# A nanobody interface with glucose-inhibited division protein B

Target, glucose-inhibited division protein B from Thioalkalivibrio (possibly a single domain): MQLGEKIVLKGINAVWLGLAMTALLVACGGERVSPVTLEQLAASAPAFNGELVETEGVVNRFDDPEHYWLEDDAINRVAVKPGSAVRDHLGENLRVVGRFSYHPEEGRRIEIDAAATAALRASP

Starting nanobody: EVQLVESGGGLVQAGGSLRLSCAASGSIFNIYGMGWYRQAPGKQRVVVASINSGGRTYYSNSVKGRFTISRDNAKNTVYLQMNSLKPEDTAVYYCWLSDRNFREYWGQGTQVTVSS

The two are predicted to dock like this:
Amino acid sequence: MQLGEKIVLKGINAVWLGLAMTALLVACGGERVSPVTLEQLAASAPAFNGELVETEGVVNRFDDPEHYWLEDDAINRVAVKPGSAVRDHLGENLRVVGRFSYHPEEGRRIEIDAAATAALRASP
Amino acid sequence: EVQLVESGGGLVQAGGSLRLSCAASGSIFNIYGMGWYRQAPGKQRVVVASINSGGRTYYSNSVKGRFTISRDNAKNTVYLQMNSLKPEDTAVYYCWLSDRNFREYWGQGTQVTVSS
């Protein structure tokens, strides 16, 4: 008996690999948010400069001088500002939305959009 | 100027071993992380292994158990011992380091070719 492989569910699962953005539309302006990993930001920083990104990592802090960053298991880092946006999540894996920038003297940085980040947390 | 100099790449038969070295020269202070990325032709650069200042290591799943990363802080040098090499390991290997101020430095890359 041939199973009824009518292929009604055509490759939606295959097309929705991690390449498909989970479309999070920021309320102000409708600017697209690019979901990226910290590895992608580390490997290709210039390509993302100035973009609104969604990423995640474990919140870390140094105290001298005080600054915060997200870090993944592979030790890819991005500095995050303002500290108040992440201070209560120290040691937690946190998903954030923010404006990415890269400068040779300052490295990789995200200016966190607190409203967009809160909206991301409310989404399933 | 900080420069990263990789060495130890080359051609090796499958099942063989290579040891990559990467030495940082110039005035570099407060190194935080060091590691290796690789890039096969037509593919994006991906992480292979990394190590932080406290000695915590990371290995991608494709190399875990076969590759070993280590660092010599007195020499500002990171090593990658690559055992049981496979043709899939063929790539340009880039060393990488970052400092406390989030500045990052990349080597020029060394070719590793694993023949079947």

The site lies mostly on the target's strands. It combines aromatic and aliphatic side chains (Phe62, Trp69, Ile75) with acidic ones (Glu71, Asp73) and basic ones (Arg77, Arg108). The binder meets it with all three variable loops, CDR1 to CDR3, and part of its framework. Residues are numbered sequentially along each chain, without an antibody numbering scheme.

All structures and binding changes here come from a prediction model and its interface score, not from experiments. Each candidate is built on, and compared with, the best design so far.

## CDR2, CDR3 and the target's charged residues

What does Y58D/R103P do to the starting nanobody?

Prediction: Binding is greatly reduced. Binder Tyr58 originally rests against target Asp73 and Ala74, while binder Arg103 forms a salt bridge with target Glu105. The mutant cannot be placed reliably, so its contacts are unknown. An acid beside Asp73 and the removal of a salt bridge could both be costly, but their effects cannot be separated. The starting design stays.

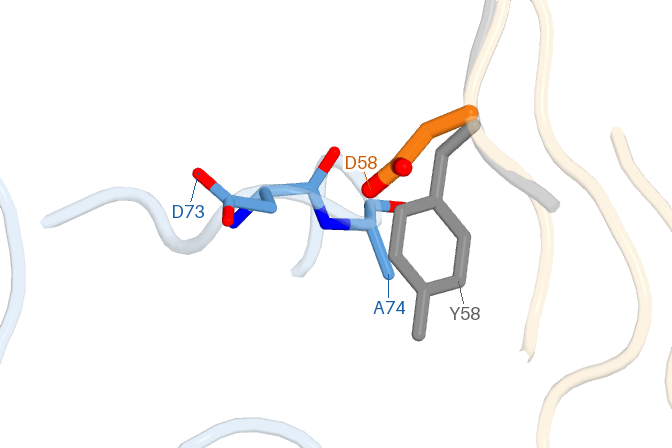
Y58D laid onto the earlier pose, with the old side chain in gray, the new one in orange and target Asp73 and Ala74 in blue. The close-ups each come from a single predicted structure, whose polar contacts are dashed; the text follows the consensus of the predictions, so the two can differ.

How does S98D/N101Q in CDR3 fare?

Prediction: The modelled interface improves. At binder position 98, a hydrogen bond to target Arg77 becomes a salt bridge, while residue 101 only grazes target Glu106 in either form. Elsewhere, binder Arg56 gains contact with target Ile75, and binder Glu104 gains a hydrogen bond to target Tyr102. The new charge pair is the likelier cause, although this candidate does not isolate it. Both mutations are carried forward.

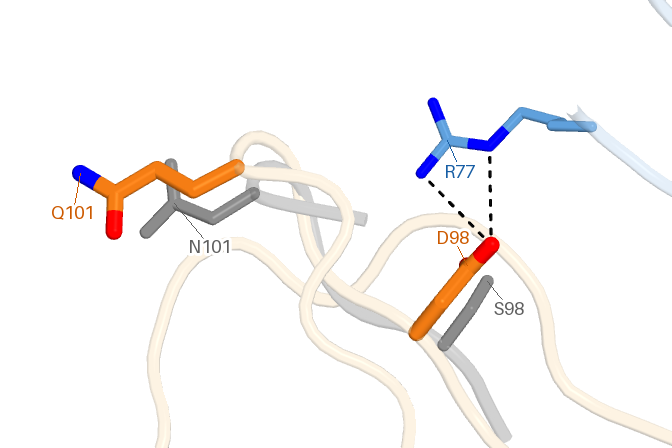
S98D/N101Q with target Arg77.

What happens with R56I/Y58L in CDR2?

Prediction: This candidate is far inferior by the score and is set aside. Binder Arg56 normally pairs with target Glu71, hydrogen-bonds to the Asp73 backbone and touches Ile75, while binder Tyr58 covers Asp73 and Ala74. No dependable binding arrangement emerges for the mutant. Aliphatic side chains probably suit this acidic edge poorly, since they offer neither charge nor hydrogen bonds.

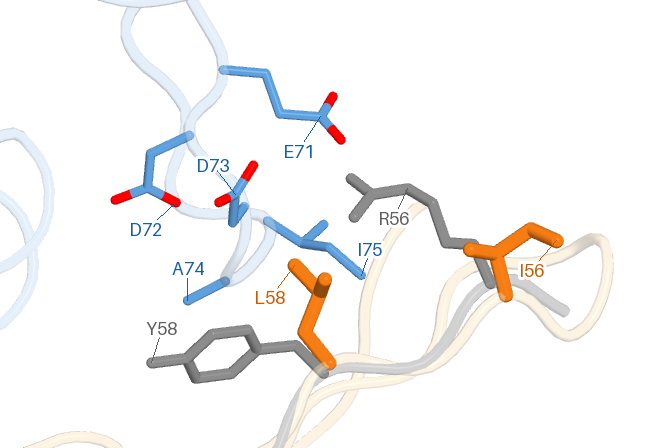
R56I/Y58L laid onto the earlier pose, beside target residues Glu71 to Ile75.

## CDR1 and the surface around target Ile75

What follows from Y32I in CDR1?

Prediction: The modelled interface deteriorates sharply. Binder Tyr32 lies against target Phe62, Trp69, Glu71, Ile75 and Arg77, and hydrogen-bonds to Glu71. Isoleucine reaches only Phe62 and Arg77, and the framework's contacts with target Glu39 also disappear. Hydrophobicity alone seems unable to replace a broad ring with a polar tip, so tyrosine stays.

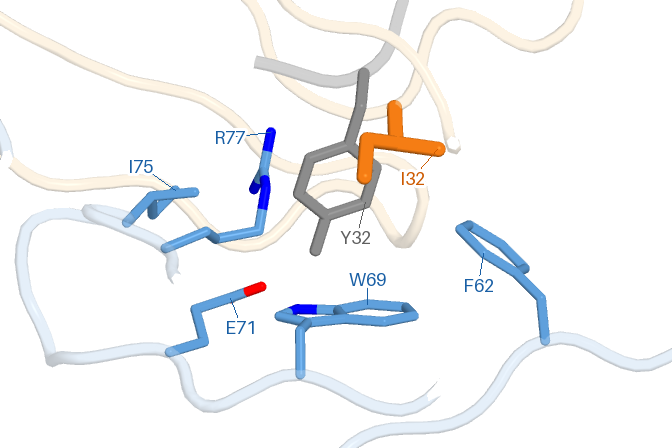
Y32I among target Phe62, Trp69, Glu71, Ile75 and Arg77.

How does N30G, in the same loop, compare?

Prediction: Binding is reduced, and Asn30 is retained. Neither residue makes a consistent contact with the target, so contacts do not explain the result. Glycine might make the loop more flexible.

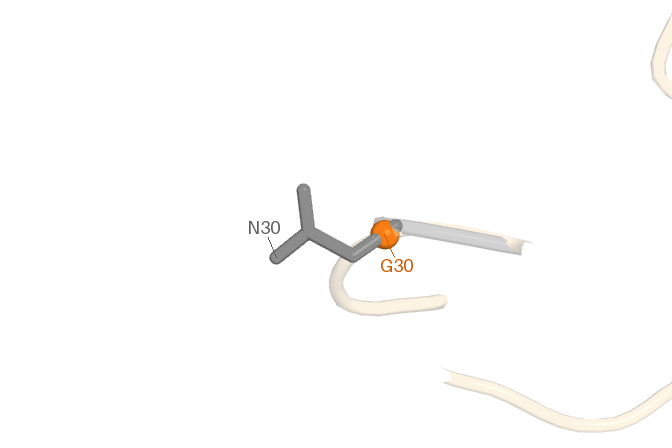
N30G, with no target residue close enough to draw.

What is the effect of I51D in CDR2?

Prediction: By the score, the mutant is far inferior. Both side chains only brush target Ile75, yet binder Tyr32 loses contact with Ile75, and binder Tyr37 with target Glu39. This isoleucine usually points into a nanobody's core, where a charge could disturb the support for the binding surface. The mutation is dropped.

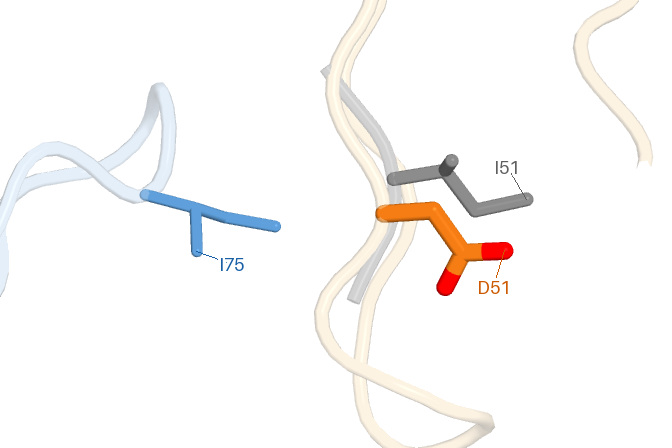
I51D near target Ile75.

What does G33D/D98Y do across CDR1 and CDR3?

Prediction: Binding is strongly reduced, and neither mutation is kept. Binder Asp33 meets target Ile75, which glycine hardly reaches, and forms a salt bridge with Arg77. Binder residue 98 gives up its own bridge to Arg77 and lies against target Trp69 instead. Meanwhile, binder Tyr32 loses its contacts with Glu71 and Ile75. The two larger residues may crowd Tyr32, though either could be responsible.

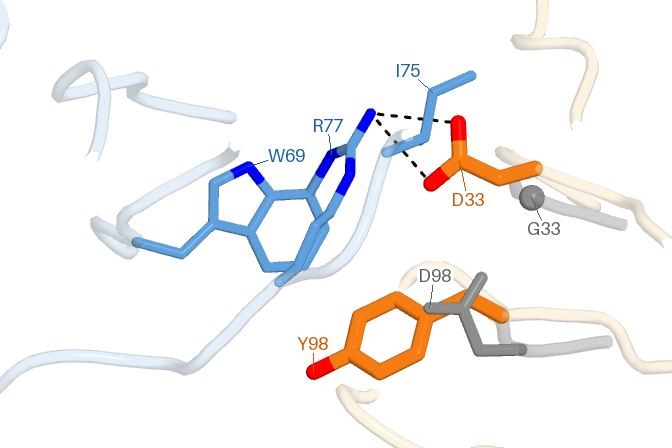
G33D/D98Y with target Trp69, Ile75 and Arg77.

## The loops along target Glu71 to Arg77

What comes of D99W in CDR3?

Prediction: Binding is essentially unchanged. Binder residue 99 hydrogen-bonds to target Arg77 through its backbone, and tryptophan preserves that bond, which may explain the tolerance here. Binder Glu104 loses its hydrogen bond to target Tyr102. The best design so far keeps Asp99.

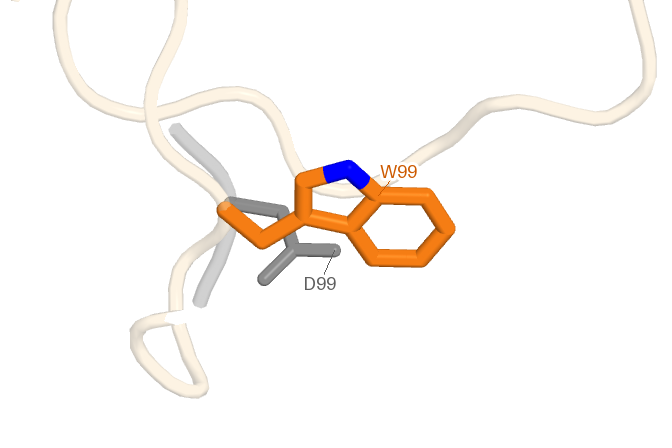
D99W, with no target residue near enough to be shown.

How does CDR2 respond to R56N/Y58D?

Prediction: The modelled interface deteriorates severely, and the candidate is discarded. Its position on the target is too uncertain to assign contacts. Asparagine lacks the reach and charge that binder Arg56 brings to target Glu71, and aspartate replaces the ring lying on target Asp73 and Ala74. Charge repulsion is plausible, but neither mutation is tested alone.

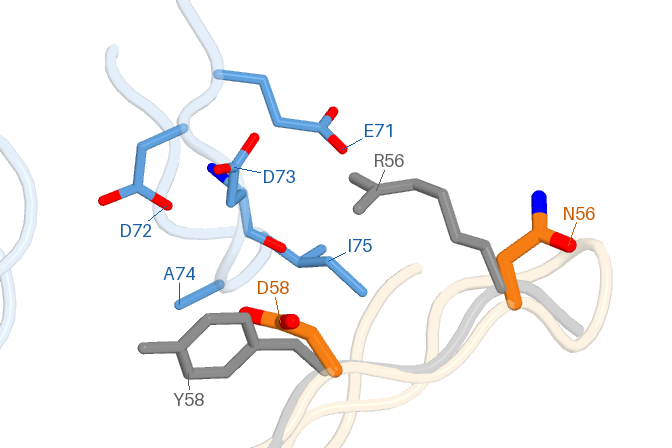
R56N/Y58D laid onto the earlier pose, alongside target Glu71 to Ile75.

What does the charge reversal D98K produce?

Prediction: The candidate is inferior by the score. The salt bridge to target Arg77 is gone, and lysine instead touches target Ile75 and hydrogen-bonds to Asn76 and the Ala74 backbone. The binder shifts, gaining CDR2 contacts but losing framework hydrogen bonds to target Glu39 and Asn76. The new contacts apparently fail to repay the losses, so Asp98 remains.

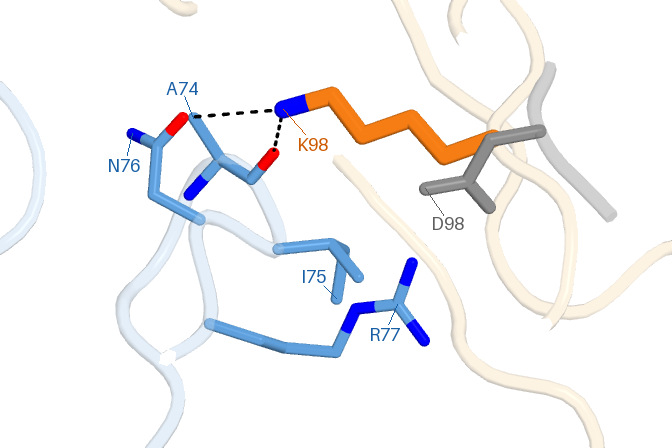
D98K with target Ala74, Ile75, Asn76 and Arg77, the old binder laid onto the new pose.

What happens with R100S in CDR3?

Prediction: Binding is reduced. Binder Arg100 touches target Phe62 and makes a backbone hydrogen bond to His67. Serine keeps the Phe62 contact but loses the bond, suggesting that the longer side chain helps position the loop. Arg100 is kept.

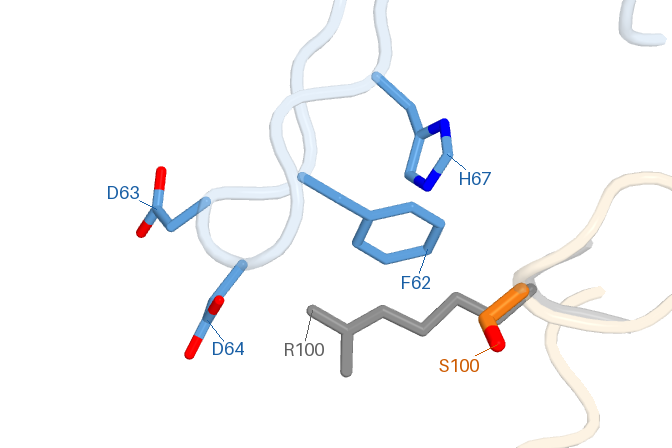
R100S with target Phe62, Asp63, Asp64 and His67.

How does N52F in CDR2 fare?

Prediction: The modelled interface deteriorates markedly, so Asn52 stays. Both side chains contact target Ile75, but with phenylalanine, binder Arg56 loses its own Ile75 contact and its hydrogen bond to the target's Asp73 backbone. Binder Tyr37 also parts from target Glu39. Although a ring suits isoleucine chemically, its bulk probably displaces a useful neighbor.

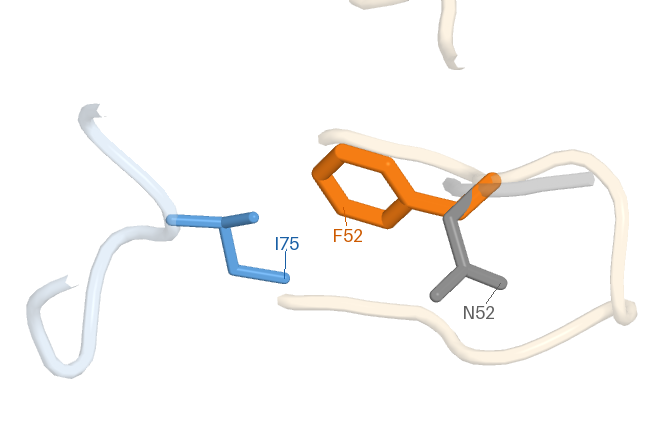
N52F beside target Ile75, the old binder laid onto the new pose.

## CDR1, CDR3 and the surface from target Ile75 to Arg108

What does E104P do in CDR3?

Prediction: Binding is improved. Binder Glu104 has a salt bridge to target Arg108 and both touches and hydrogen-bonds to target Tyr102, whereas proline simply rests against the two. Arg108 now pairs with binder Asp98 and hydrogen-bonds with the backbone of binder Phe102, including a bond between the two backbones. Proline may favor a suitable loop shape while freeing Arg108 for other partners. E104P joins the best design so far.

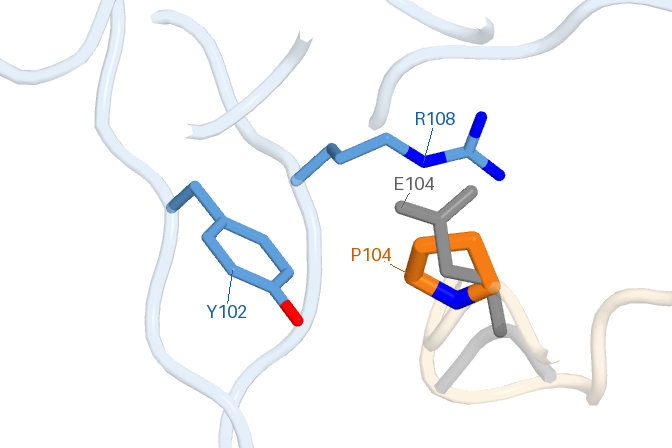
E104P with target Tyr102 and Arg108, the old binder laid onto the new pose.

What is the effect of Y32Q in CDR1?

Prediction: This mutant is far inferior by the score and is not retained. Glutamine touches target Phe62 and makes a backbone hydrogen bond to Arg77, but loses tyrosine's packing against Trp69, Glu71, Ile75 and Arg77, as well as its bond to Glu71. Binder Asp98 and Asp99 also lose their bonds to Arg77. The ring may therefore help hold that arginine in place for CDR3.

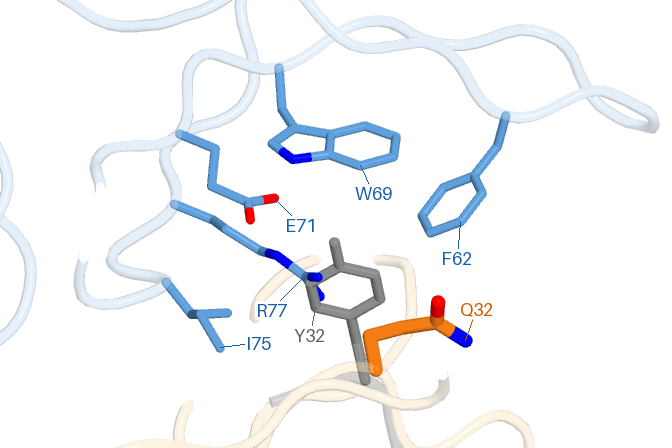
Y32Q among target Phe62, Trp69, Glu71, Ile75 and Arg77.

How does G33A, one position along, compare?

Prediction: The candidate is superior by the score. Alanine's methyl group settles against target Ile75, which glycine scarcely contacts. Binder Phe102 also gains contact with target Val78, while binder Pro104 loses its contact with Arg108. The methyl probably fills a small gap without crowding binder Tyr32. G33A is carried forward.

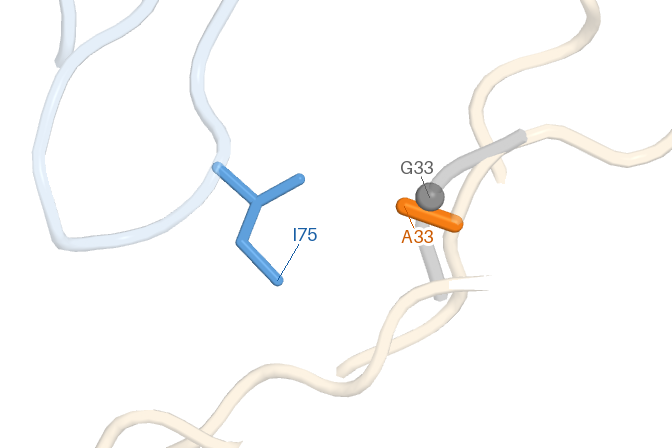
G33A beside target Ile75.

What happens when D98S restores the starting serine?

Prediction: Binding is greatly reduced. Salt bridges to target Arg77 and Arg108 give way to a hydrogen bond to Arg77. Binder Phe102 loses its Val78 contact and its bond to the Arg108 backbone, and binder Tyr32 trades target Trp69 for Phe62. This single mutation isolates the value of Asp98 in the present design, probably as a charge linking both arginines. Aspartate stays.

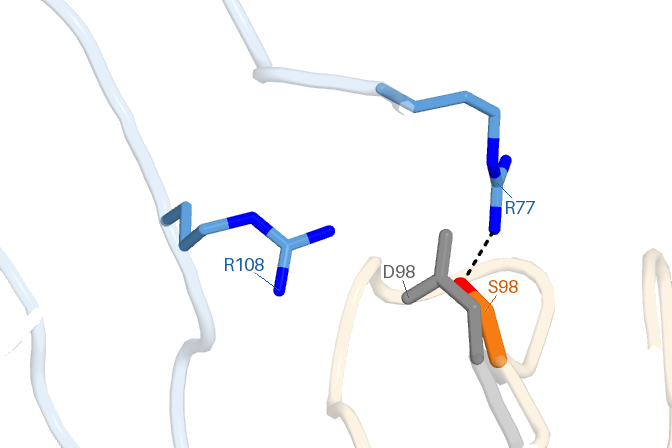
D98S with target Arg77 and Arg108.

What follows from D99Y in CDR3?

Prediction: The modelled interface deteriorates sharply, and Asp99 is retained. The backbone bond to target Arg77 survives, and binder Arg103 gains a salt bridge to target Glu105. However, target Arg108 loses its bridge to binder Asp98 and its backbone pairing with binder Phe102, while binder Pro104 leaves target Tyr102. Since tryptophan is tolerated in the earlier design, bulk alone is a poor explanation. The Arg108 network that arrives with E104P may make the loop more sensitive.

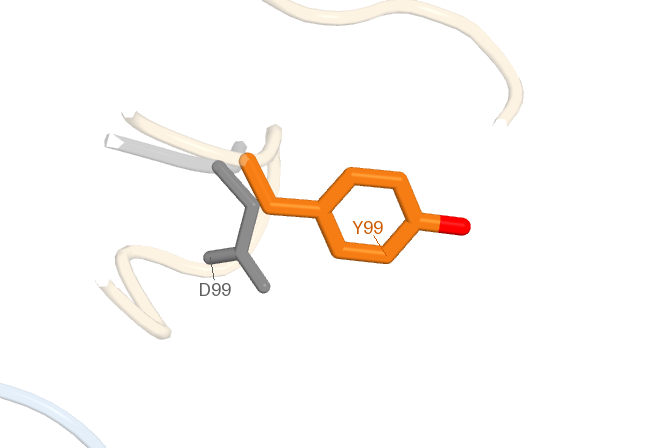
D99Y, with no target residue within drawing distance.

## The whole interface

The best design overall carries G33A/S98D/N101Q/E104P. Its predicted binding is greatly improved over the start, and its interface is modelled with confidence.

Final nanobody: EVQLVESGGGLVQAGGSLRLSCAASGSIFNIYAMGWYRQAPGKQRVVVASINSGGRTYYSNSVKGRFTISRDNAKNTVYLQMNSLKPEDTAVYYCWLDDRQFRPYWGQGTQVTVSS

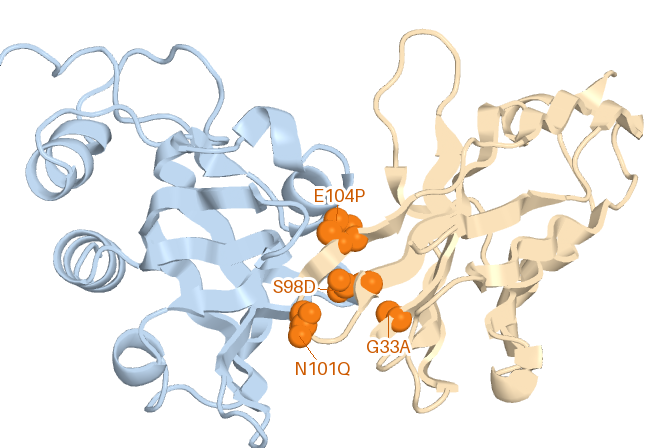
The final complex, with the target in pale blue, the binder in pale orange and side chains that differ from the start as orange spheres.

The predictions favor a binder that surrounds target Ile75 and engages both Arg77 and Arg108. In CDR1, that means tyrosine at 32, for broad packing and a hydrogen bond to target Glu71, next to a small alanine at 33. In CDR3, they favor aspartate at 98 between the target's arginines, arginine over serine at 100, and proline at 104. Binder Phe102 supplies extensive packing, though it is never varied, and Gln101 has no separately established benefit.

In CDR2, the models favor keeping Arg56 and Tyr58 along the target's acidic edge, with the caveat that both are changed only in double mutants. They argue against a positive charge at binder position 98, a bulky ring at 52, and isoleucine or glutamine at 32. Positions with little side-chain contact also need care: glycine at 30, aspartate at 51 and tyrosine at 99 each reduce predicted binding, possibly by unsettling the residues that do meet the target.